Fitting an antibody Fv to an aldehyde dehydrogenase

A tyrosine on a loop of the target, an aldehyde dehydrogenase from Beijerinckiaceae, lay against both chains of the starting antibody. Around it were other tyrosines and helices bearing charged side chains. Every structure and binding effect described here was predicted by computation, not measured.

Target sequence, possibly a single domain: MAEKRVVDEGNQDDMGRILGYYVYADTEIWFEDDKVSRKDGPAVITPDGVERYYVNGKEITVEVRDFFAEHRWNPKKALSTPEKVAAFQEKFCK

Starting design: VH: QVQLQESGAEVMKPGASVKISCKATGYTFTDLIMEWMKQRPGGGLEYIGEILTSLGVAYYNEKFKGKATFTADTSSNTAYMQLSSLTSEDSAVYYCARRYRRDRYWGQGTTLTVSS VL: DIELTQSPATLSVTPGDSVSLSCRASQSVGSSLHWYQQKSHEPPRLLIKYTSTLASGIPSRFSGSGSGTDFTLSINSVETEDFGMYFCGQTLRFPITFGGGTKLEIK

Folding the sequences together gives this model.
Amino acid sequence: MAEKRVVDEGNQDDMGRILGYYVYADTEIWFEDDKVSRKDGPAVITPDGVERYYVNGKEITVEVRDFFAEHRWNPKKALSTPEKVAAFQEKFCK
Amino acid sequence: QVQLQESGAEVMKPGASVKISCKATGYTFTDLIMEWMKQRPGGGLEYIGEILTSLGVAYYNEKFKGKATFTADTSSNTAYMQLSSLTSEDSAVYYCARRYRRDRYWGQGTTLTVSS
Amino acid sequence: DIELTQSPATLSVTPGDSVSLSCRASQSVGSSLHWYQQKSHEPPRLLIKYTSTLASGIPSRFSGSGSGTDFTLSINSVETEDFGMYFCGQTLRFPITFGGGTKLEIK
Repeated sequence: MAEKRVVDEGNQDDMGRILGYYVYADTEIWFEDDKVSRKDGPAVITPDGVERYYVNGKEITVEVRDFFAEHRWNPKKALSTPEKVAAFQEKFCK
Repeated sequence: QVQLQESGAEVMKPGASVKISCKATGYTFTDLIMEWMKQRPGGGLEYIGEILTSLGVAYYNEKFKGKATFTADTSSNTAYMQLSSLTSEDSAVYYCARRYRRDRYWGQGTTLTVSS
Repeated sequence: DIELTQSPATLSVTPGDSVSLSCRASQSVGSSLHWYQQKSHEPPRLLIKYTSTLASGIPSRFSGSGSGTDFTLSINSVETEDFGMYFCGQTLRFPITFGGGTKLEIK
């Protein structure tokens, strides 16, 4: 299971090194197997609510947004059911 | 290393729009955050926002929402900022800047003058 | 937004003097405070990142200290090329904000 970490004053530098640029405080980041990864939702959520998707350390946000649009899923609720999560995992997590 | 080359100075009339470019050279076929700053006469710096150039995902300072629009062309390593509905308050030097290995690299600046 | 207040607004010194510039934040920025130098008609240049780490190519006469809300840039034995504007900037919280600057000028 992916583990959520929240960026704060003490870890911002470390989180930034992992992502390769600034990560603002209150950013939520999910990790699995020591990589940025989440298989049932966005792996990075900024304080403004911008959602970014990673699986196995690779950012796939554009591909995921295209997948949601193709299925006509509302991005805010796209992975809200087990069926939608299963479809997401079949597409991106193999 | 990394160099940022901005487009040339602009003189514009109120109500117009302008598009400023920022080309990265010397590095970067990798994912980048391009930052944009405004500096008015008298020296104050304001952060306009940033774009993740490979994804086209932009984050705007609330003060500049509706004023600034960021785009990027990854094939040419060029980021763009469009400023709309220009007023005299938009007269400033505009910088692009890029963070690389926790350093920040600034473009040379684009001077925008908005006058009637 | 986190407000950064720099003091003094102007420092008039002769080459060889040592100076300290202050930057105070309206709330804690941890160690995520950076210093920039800007000479006339030039873009800013990064001097110090994360409070105390010299940026690449910056002379050792520059140093930074502080934490949380109170930060200091020190220049040991000012040289003629050091005159210009100095800004602090924070990157802990969006939006990134800058101080109003301290002008270092020849006496």

Numbering is sequential along each chain. Antibody residues are marked VH or VL, and unmarked residues belong to the target.

That tyrosine, Tyr24, hydrogen-bonded to VH Glu50 and rested against VL Phe94. Nearby, Tyr22 met VH Arg99, VL Thr91 and VL Ile96. CDR-L3 also reached Gln12, Ala25 and Asp26, while CDR-H2 covered Val50 and Thr61.

The first mutant combined VH R102L with VL L92F and ranked far worse than the start. VH Arg102 had formed a salt bridge with Asp13, and VL Leu92 had nestled against Glu9, Gln12 and Ala25. The mutant could not be placed reliably, so lost charge and added bulk were both possible causes.

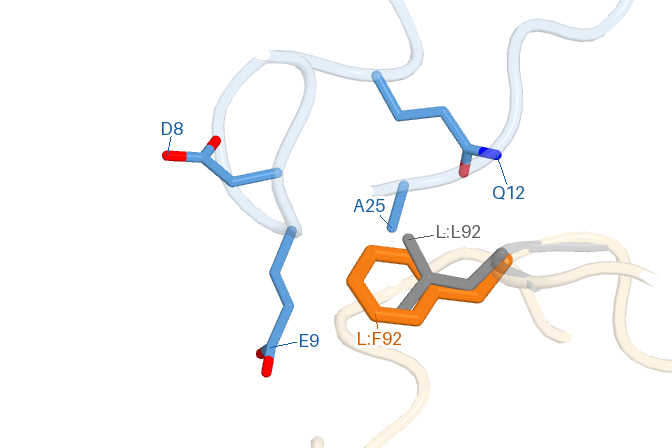
VL L92F overlaid on the earlier pose, with the old side chain gray, the new one orange, and target Asp8, Glu9, Gln12 and Ala25 blue. Here and below, any dashes link polar atoms that lie close in one sampled model; the text follows the consensus of the predictions, so the two can differ.

VH R104Y with VL F94L was predicted to impair binding. VH Arg104 had only grazed Tyr22, whereas VL Phe94 lay against Tyr24. Leucine may replace an aromatic partner poorly, but no dependable model of the complex emerged to support this.

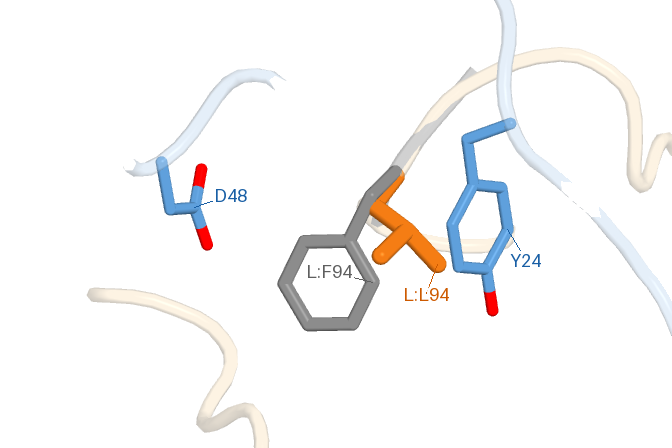
VL F94L overlaid on the earlier pose, near Tyr24 and Asp48.

VH I33P with VH Y100S ranked better and became the best design so far. In CDR-H1, proline gave up the isoleucine's contact with Tyr21, and VH position 100 made no lasting contact in either form. Asp13 exchanged its salt bridge to VH Arg102 for one to VH Arg101 and lost contact with VL Tyr50. The benefit may therefore have been indirect, through a reshaped CDR-H3.

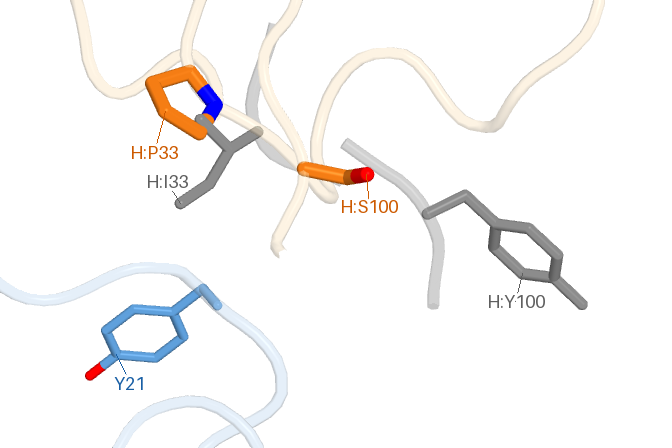
VH I33P and VH Y100S, shown with Tyr21.

Predicted affinity was lower when VH V57S and VH R99S were added. VH Val57 had covered Val50, which serine scarcely reached. VH Ser99 still touched Tyr22 but lacked the arginine's hydrogen bond to Tyr24. Either loss could have mattered.

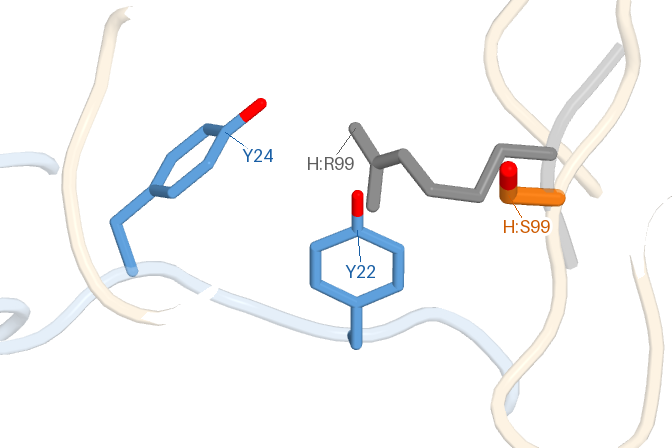
VH R99S beside Tyr22 and Tyr24.

The mutant carrying VH Y59I and VL G30D ranked far worse. VH Tyr59 had rested on Thr46 and Val50, and VL Gly30 had brushed Glu9. No trustworthy pose was found, although removing a broad ring or placing an acid near Glu9 could each be costly.

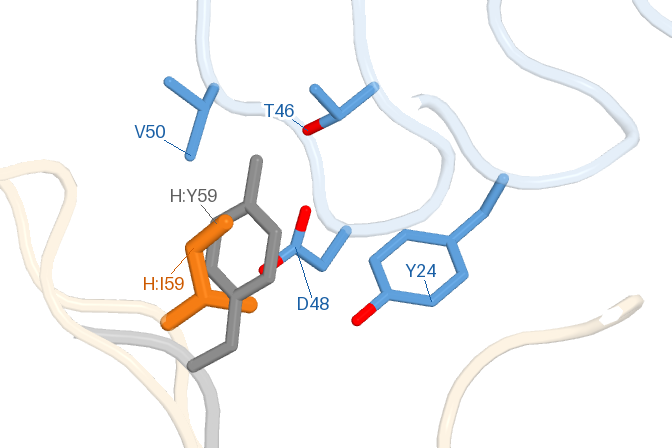
VH Y59I with Tyr24, Thr46, Asp48 and Val50.

VH Y59E with VL L92I was expected to reduce affinity sharply. Again the bound arrangement was uncertain. Glutamate put a charge where a ring had covered Val50, while isoleucine, which branches close to the main chain, might have disturbed the backbone hydrogen bonds from VL Leu92 to Gln12 and Ala25.

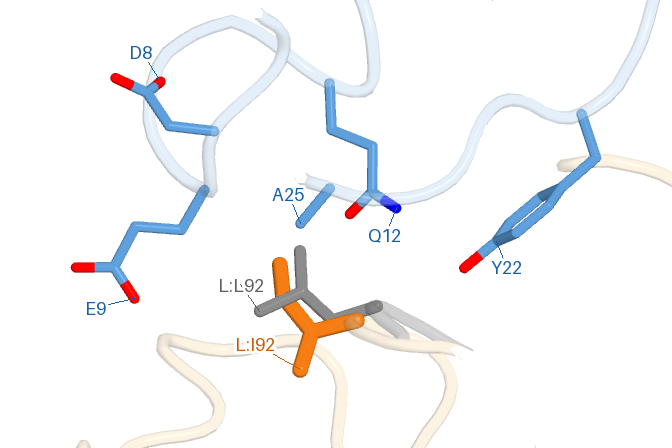
VL L92I among Asp8, Glu9, Gln12, Tyr22 and Ala25.

VH S54N and VH L55I, neighbours in CDR-H2, were together predicted to boost binding and were kept. Asparagine reached Glu59 with a hydrogen bond, where the shorter serine had made no stable contact. Isoleucine retained the leucine's packing against Arg52 and Thr61, added Val62, and bonded through its backbone to Arg65. Both changes thus offered plausible gains.

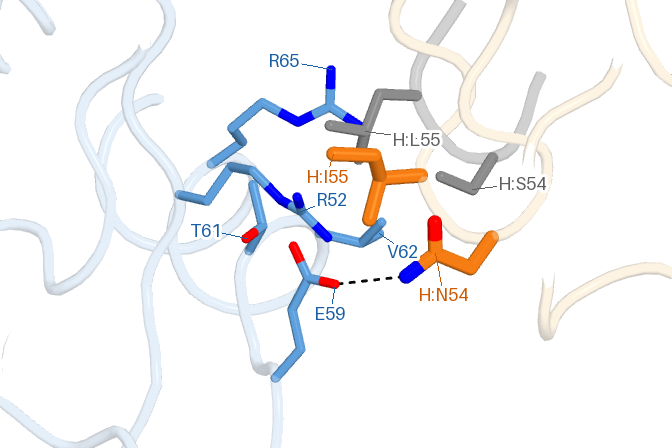
VH S54N and VH L55I with Arg52, Glu59, Thr61, Val62 and Arg65.

With VH Y59M and VH R101Q, predicted affinity was higher, and this mutant became the best design so far. The flexible methionine lay against Tyr24 and Asp48 instead of Thr46 and Val50. In CDR-H3, glutamine replaced the salt bridge to Asp13 with a hydrogen bond and stayed against Gly16 and Arg17. A neutral amide may suit a spot flanked by opposite charges, though its contribution was not isolated.

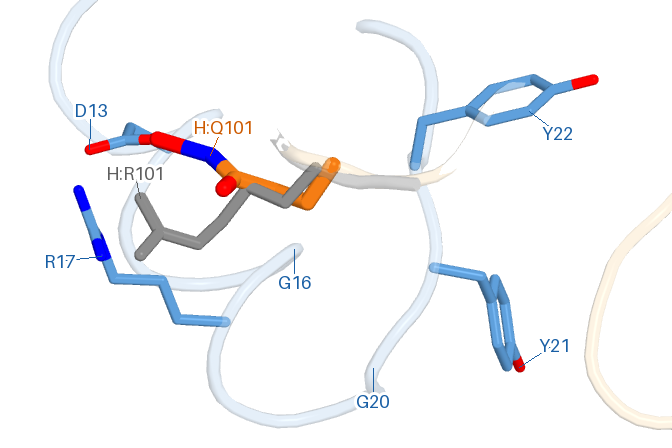
VH R101Q near Asp13, Gly16, Arg17 and Tyr21.

VH R99Q with VL G30Y was predicted to diminish binding. Glutamine remained on Tyr22 but lost the hydrogen bond to Tyr24. In CDR-L1, tyrosine leaned on Glu9 in place of the glycine's backbone hydrogen bond. Farther away, VH Ile55 lost its bond to Arg65, so the cost may have been spread across the interface.

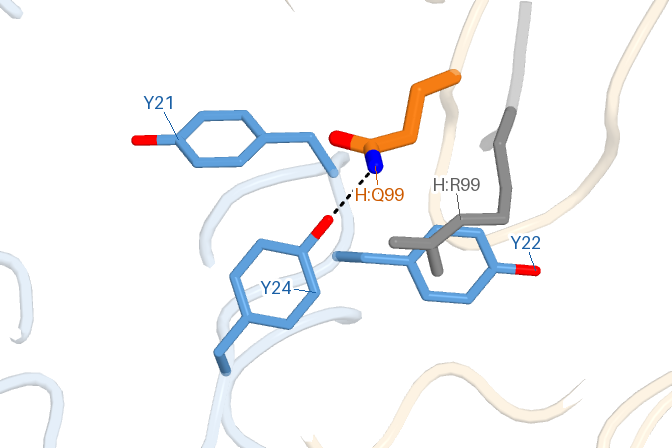
VH R99Q beside Tyr21, Tyr22 and Tyr24.

Pairing the reversion VH Q101R with VL F94W left predicted affinity essentially unchanged, and neither was kept. Arginine regained the salt bridge to Asp13 but brought positive charge close to Arg17. Tryptophan preserved the packing on Tyr24 and extended to Pro47 and Asp48. The wider contact brought no net advantage in this combination.

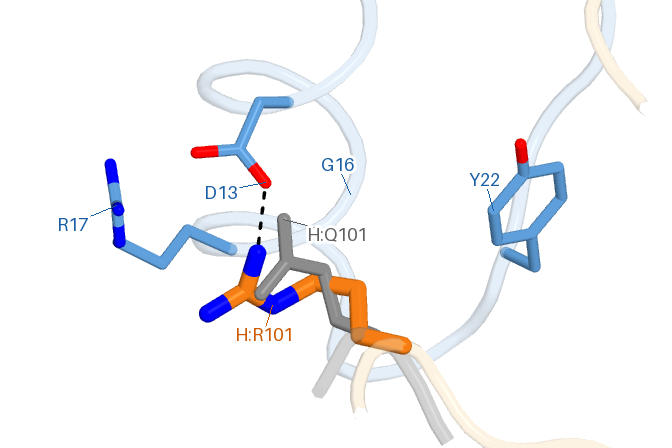
VH Q101R with Asp13, Gly16, Arg17 and Tyr22.

VL V29I with VL R93G ranked far worse. VL position 29 only skimmed Glu9 before and after. VL Arg93, however, had lain against Ala25 and paired with Asp26, and glycine did neither. That loss, perhaps with a more flexible CDR-L3, was the likelier cause.

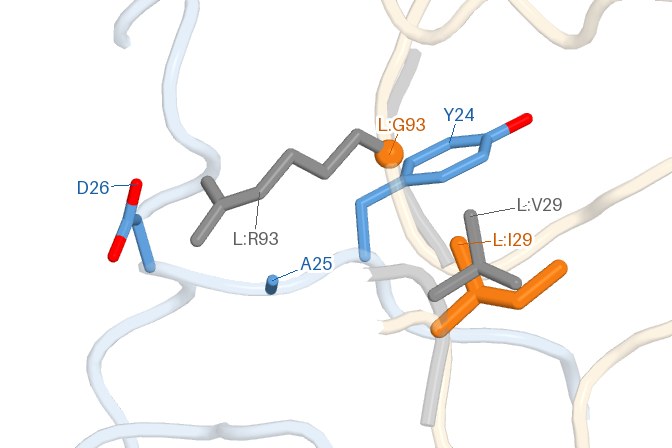
VL R93G and VL V29I, shown with Tyr24, Ala25 and Asp26.

VH L32N with VH R99K was expected to enhance affinity, and both changes were carried forward. Asparagine largely withdrew from Tyr21, but VH Lys99, VH Pro33 and VH Gln101 now gathered on that ring. Lysine also stayed against Tyr22 and hydrogen-bonded to its backbone. Like serine and glutamine before it, lysine lacked the bond to Tyr24, which suggests that a long, positive side chain mattered more here than that particular bond.

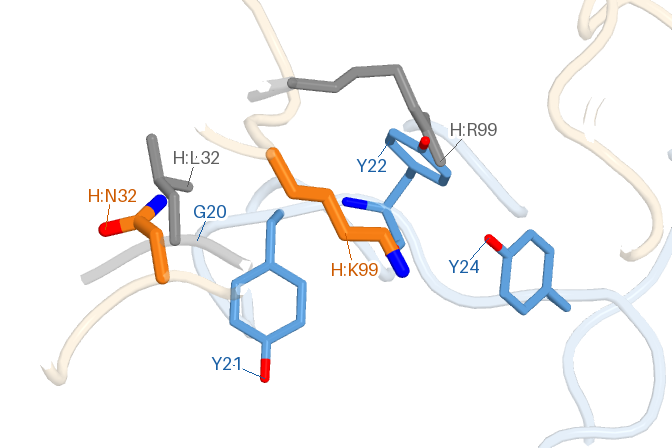
VH R99K and VH L32N near Gly20, Tyr21, Tyr22 and Tyr24.

For VH I55P with VL G30S, predicted affinity was much lower. Proline kept the contact with Thr61 but lost Arg65, and the adjacent VH Asn54 let go of Glu59. Serine settled against Glu9, while VL Thr91 lost a hydrogen bond to Gln12. Proline's constrained backbone may have distorted CDR-H2.

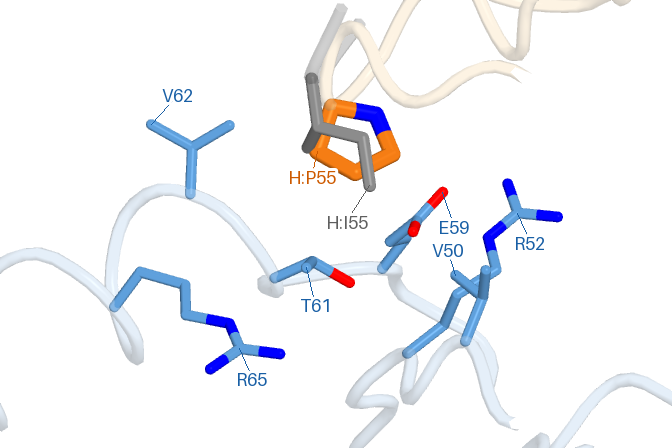
VH I55P with Glu59, Thr61, Val62 and Arg65.

VH P33S with VL F94L was predicted to impair binding severely. Serine hydrogen-bonded to Asp13 where proline had touched Tyr21, hinting that the antibody had shifted, and VH Lys99 also left Tyr21. Leucine still met Tyr24 and added Tyr22, so simple loss of contact there did not explain the result.

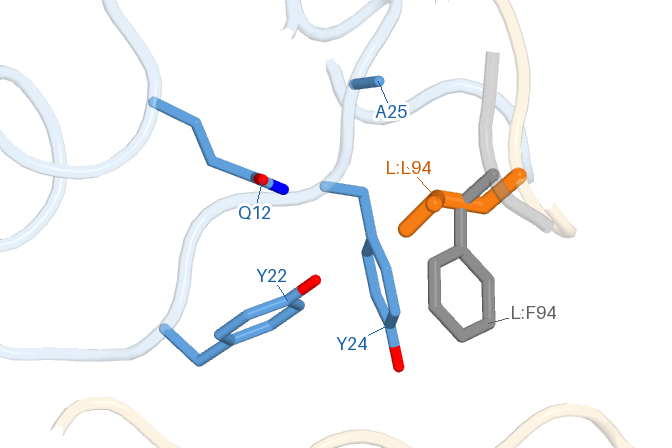
VL F94L near Gln12, Tyr22, Tyr24 and Ala25, with the earlier antibody overlaid on the new pose.

The mutant with VH R102D and VL Y50D ranked about the same and was not adopted. VH Arg102, by now paired with Asp13 again, had sat close to Arg17; aspartate turned that like-charge encounter into a salt bridge. VL Asp50 gave up the tyrosine's packing on Gln12 and Asp13 and set acid beside acid, although VL Lys49 now paired with Asp13. Gains and losses may have cancelled.

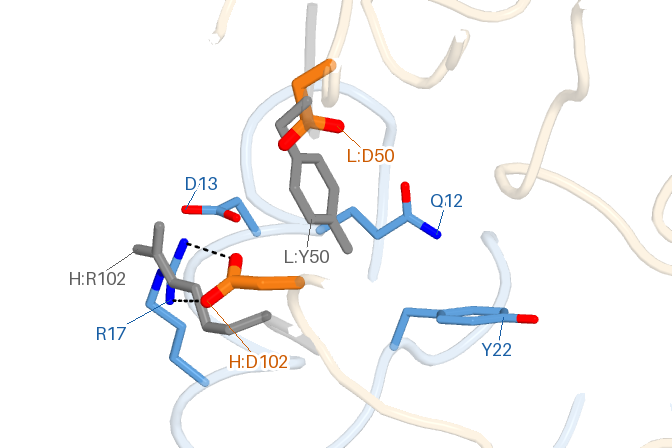
VL Y50D and VH R102D with Gln12, Asp13, Arg17 and Tyr22.

The best design overall carried the VH changes L32N, I33P, S54N, L55I, Y59M, R99K, Y100S and R101Q, with VL unaltered. It ranked far better than the start, and its interface was modelled with confidence.

Final design: VH: QVQLQESGAEVMKPGASVKISCKATGYTFTDNPMEWMKQRPGGGLEYIGEILTNIGVAMYNEKFKGKATFTADTSSNTAYMQLSSLTSEDSAVYYCARKSQRDRYWGQGTTLTVSS VL: DIELTQSPATLSVTPGDSVSLSCRASQSVGSSLHWYQQKSHEPPRLLIKYTSTLASGIPSRFSGSGSGTDFTLSINSVETEDFGMYFCGQTLRFPITFGGGTKLEIK

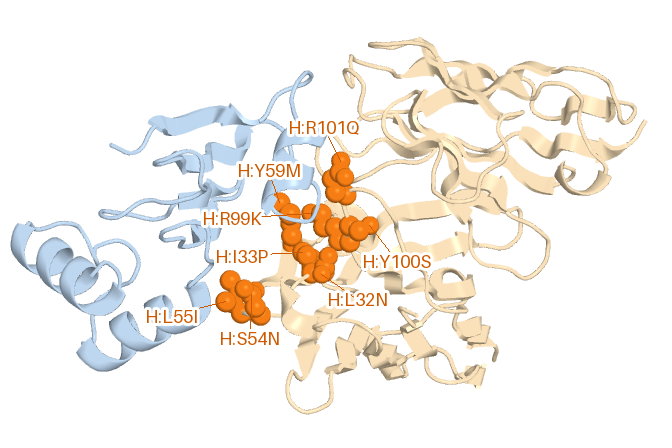
The final complex, with the target pale blue, the antibody pale orange, and side chains that differ from the start as orange spheres.

The predictions favored a binder that enclosed the target's tyrosines: VH Pro33 and a long, positive VH Lys99 on Tyr21, that lysine with VL Thr91 and VL Ile96 on Tyr22, and VH Glu50 with an aromatic ring at VL position 94 on Tyr24. On the flanks, they favored VL Leu92 against Ala25, a positive VL Arg93 for Asp26, and neutral amides at VH positions 54 and 101 for Glu59 and Asp13. Nonpolar side chains at VH positions 55, 57 and 59 completed the packing.

Designs ranked worse when they included a neutral polar residue at VH position 99, proline at VH position 55, isoleucine or glutamate at VH position 59, or the loss of VL Leu92, VL Arg93 or the ring at VL position 94. Because changes came in pairs, each preference remains an inference. Around Asp13 and Arg17, mutants that rearranged charge brought no predicted gain, probably because attracting one of these residues risks repelling the other.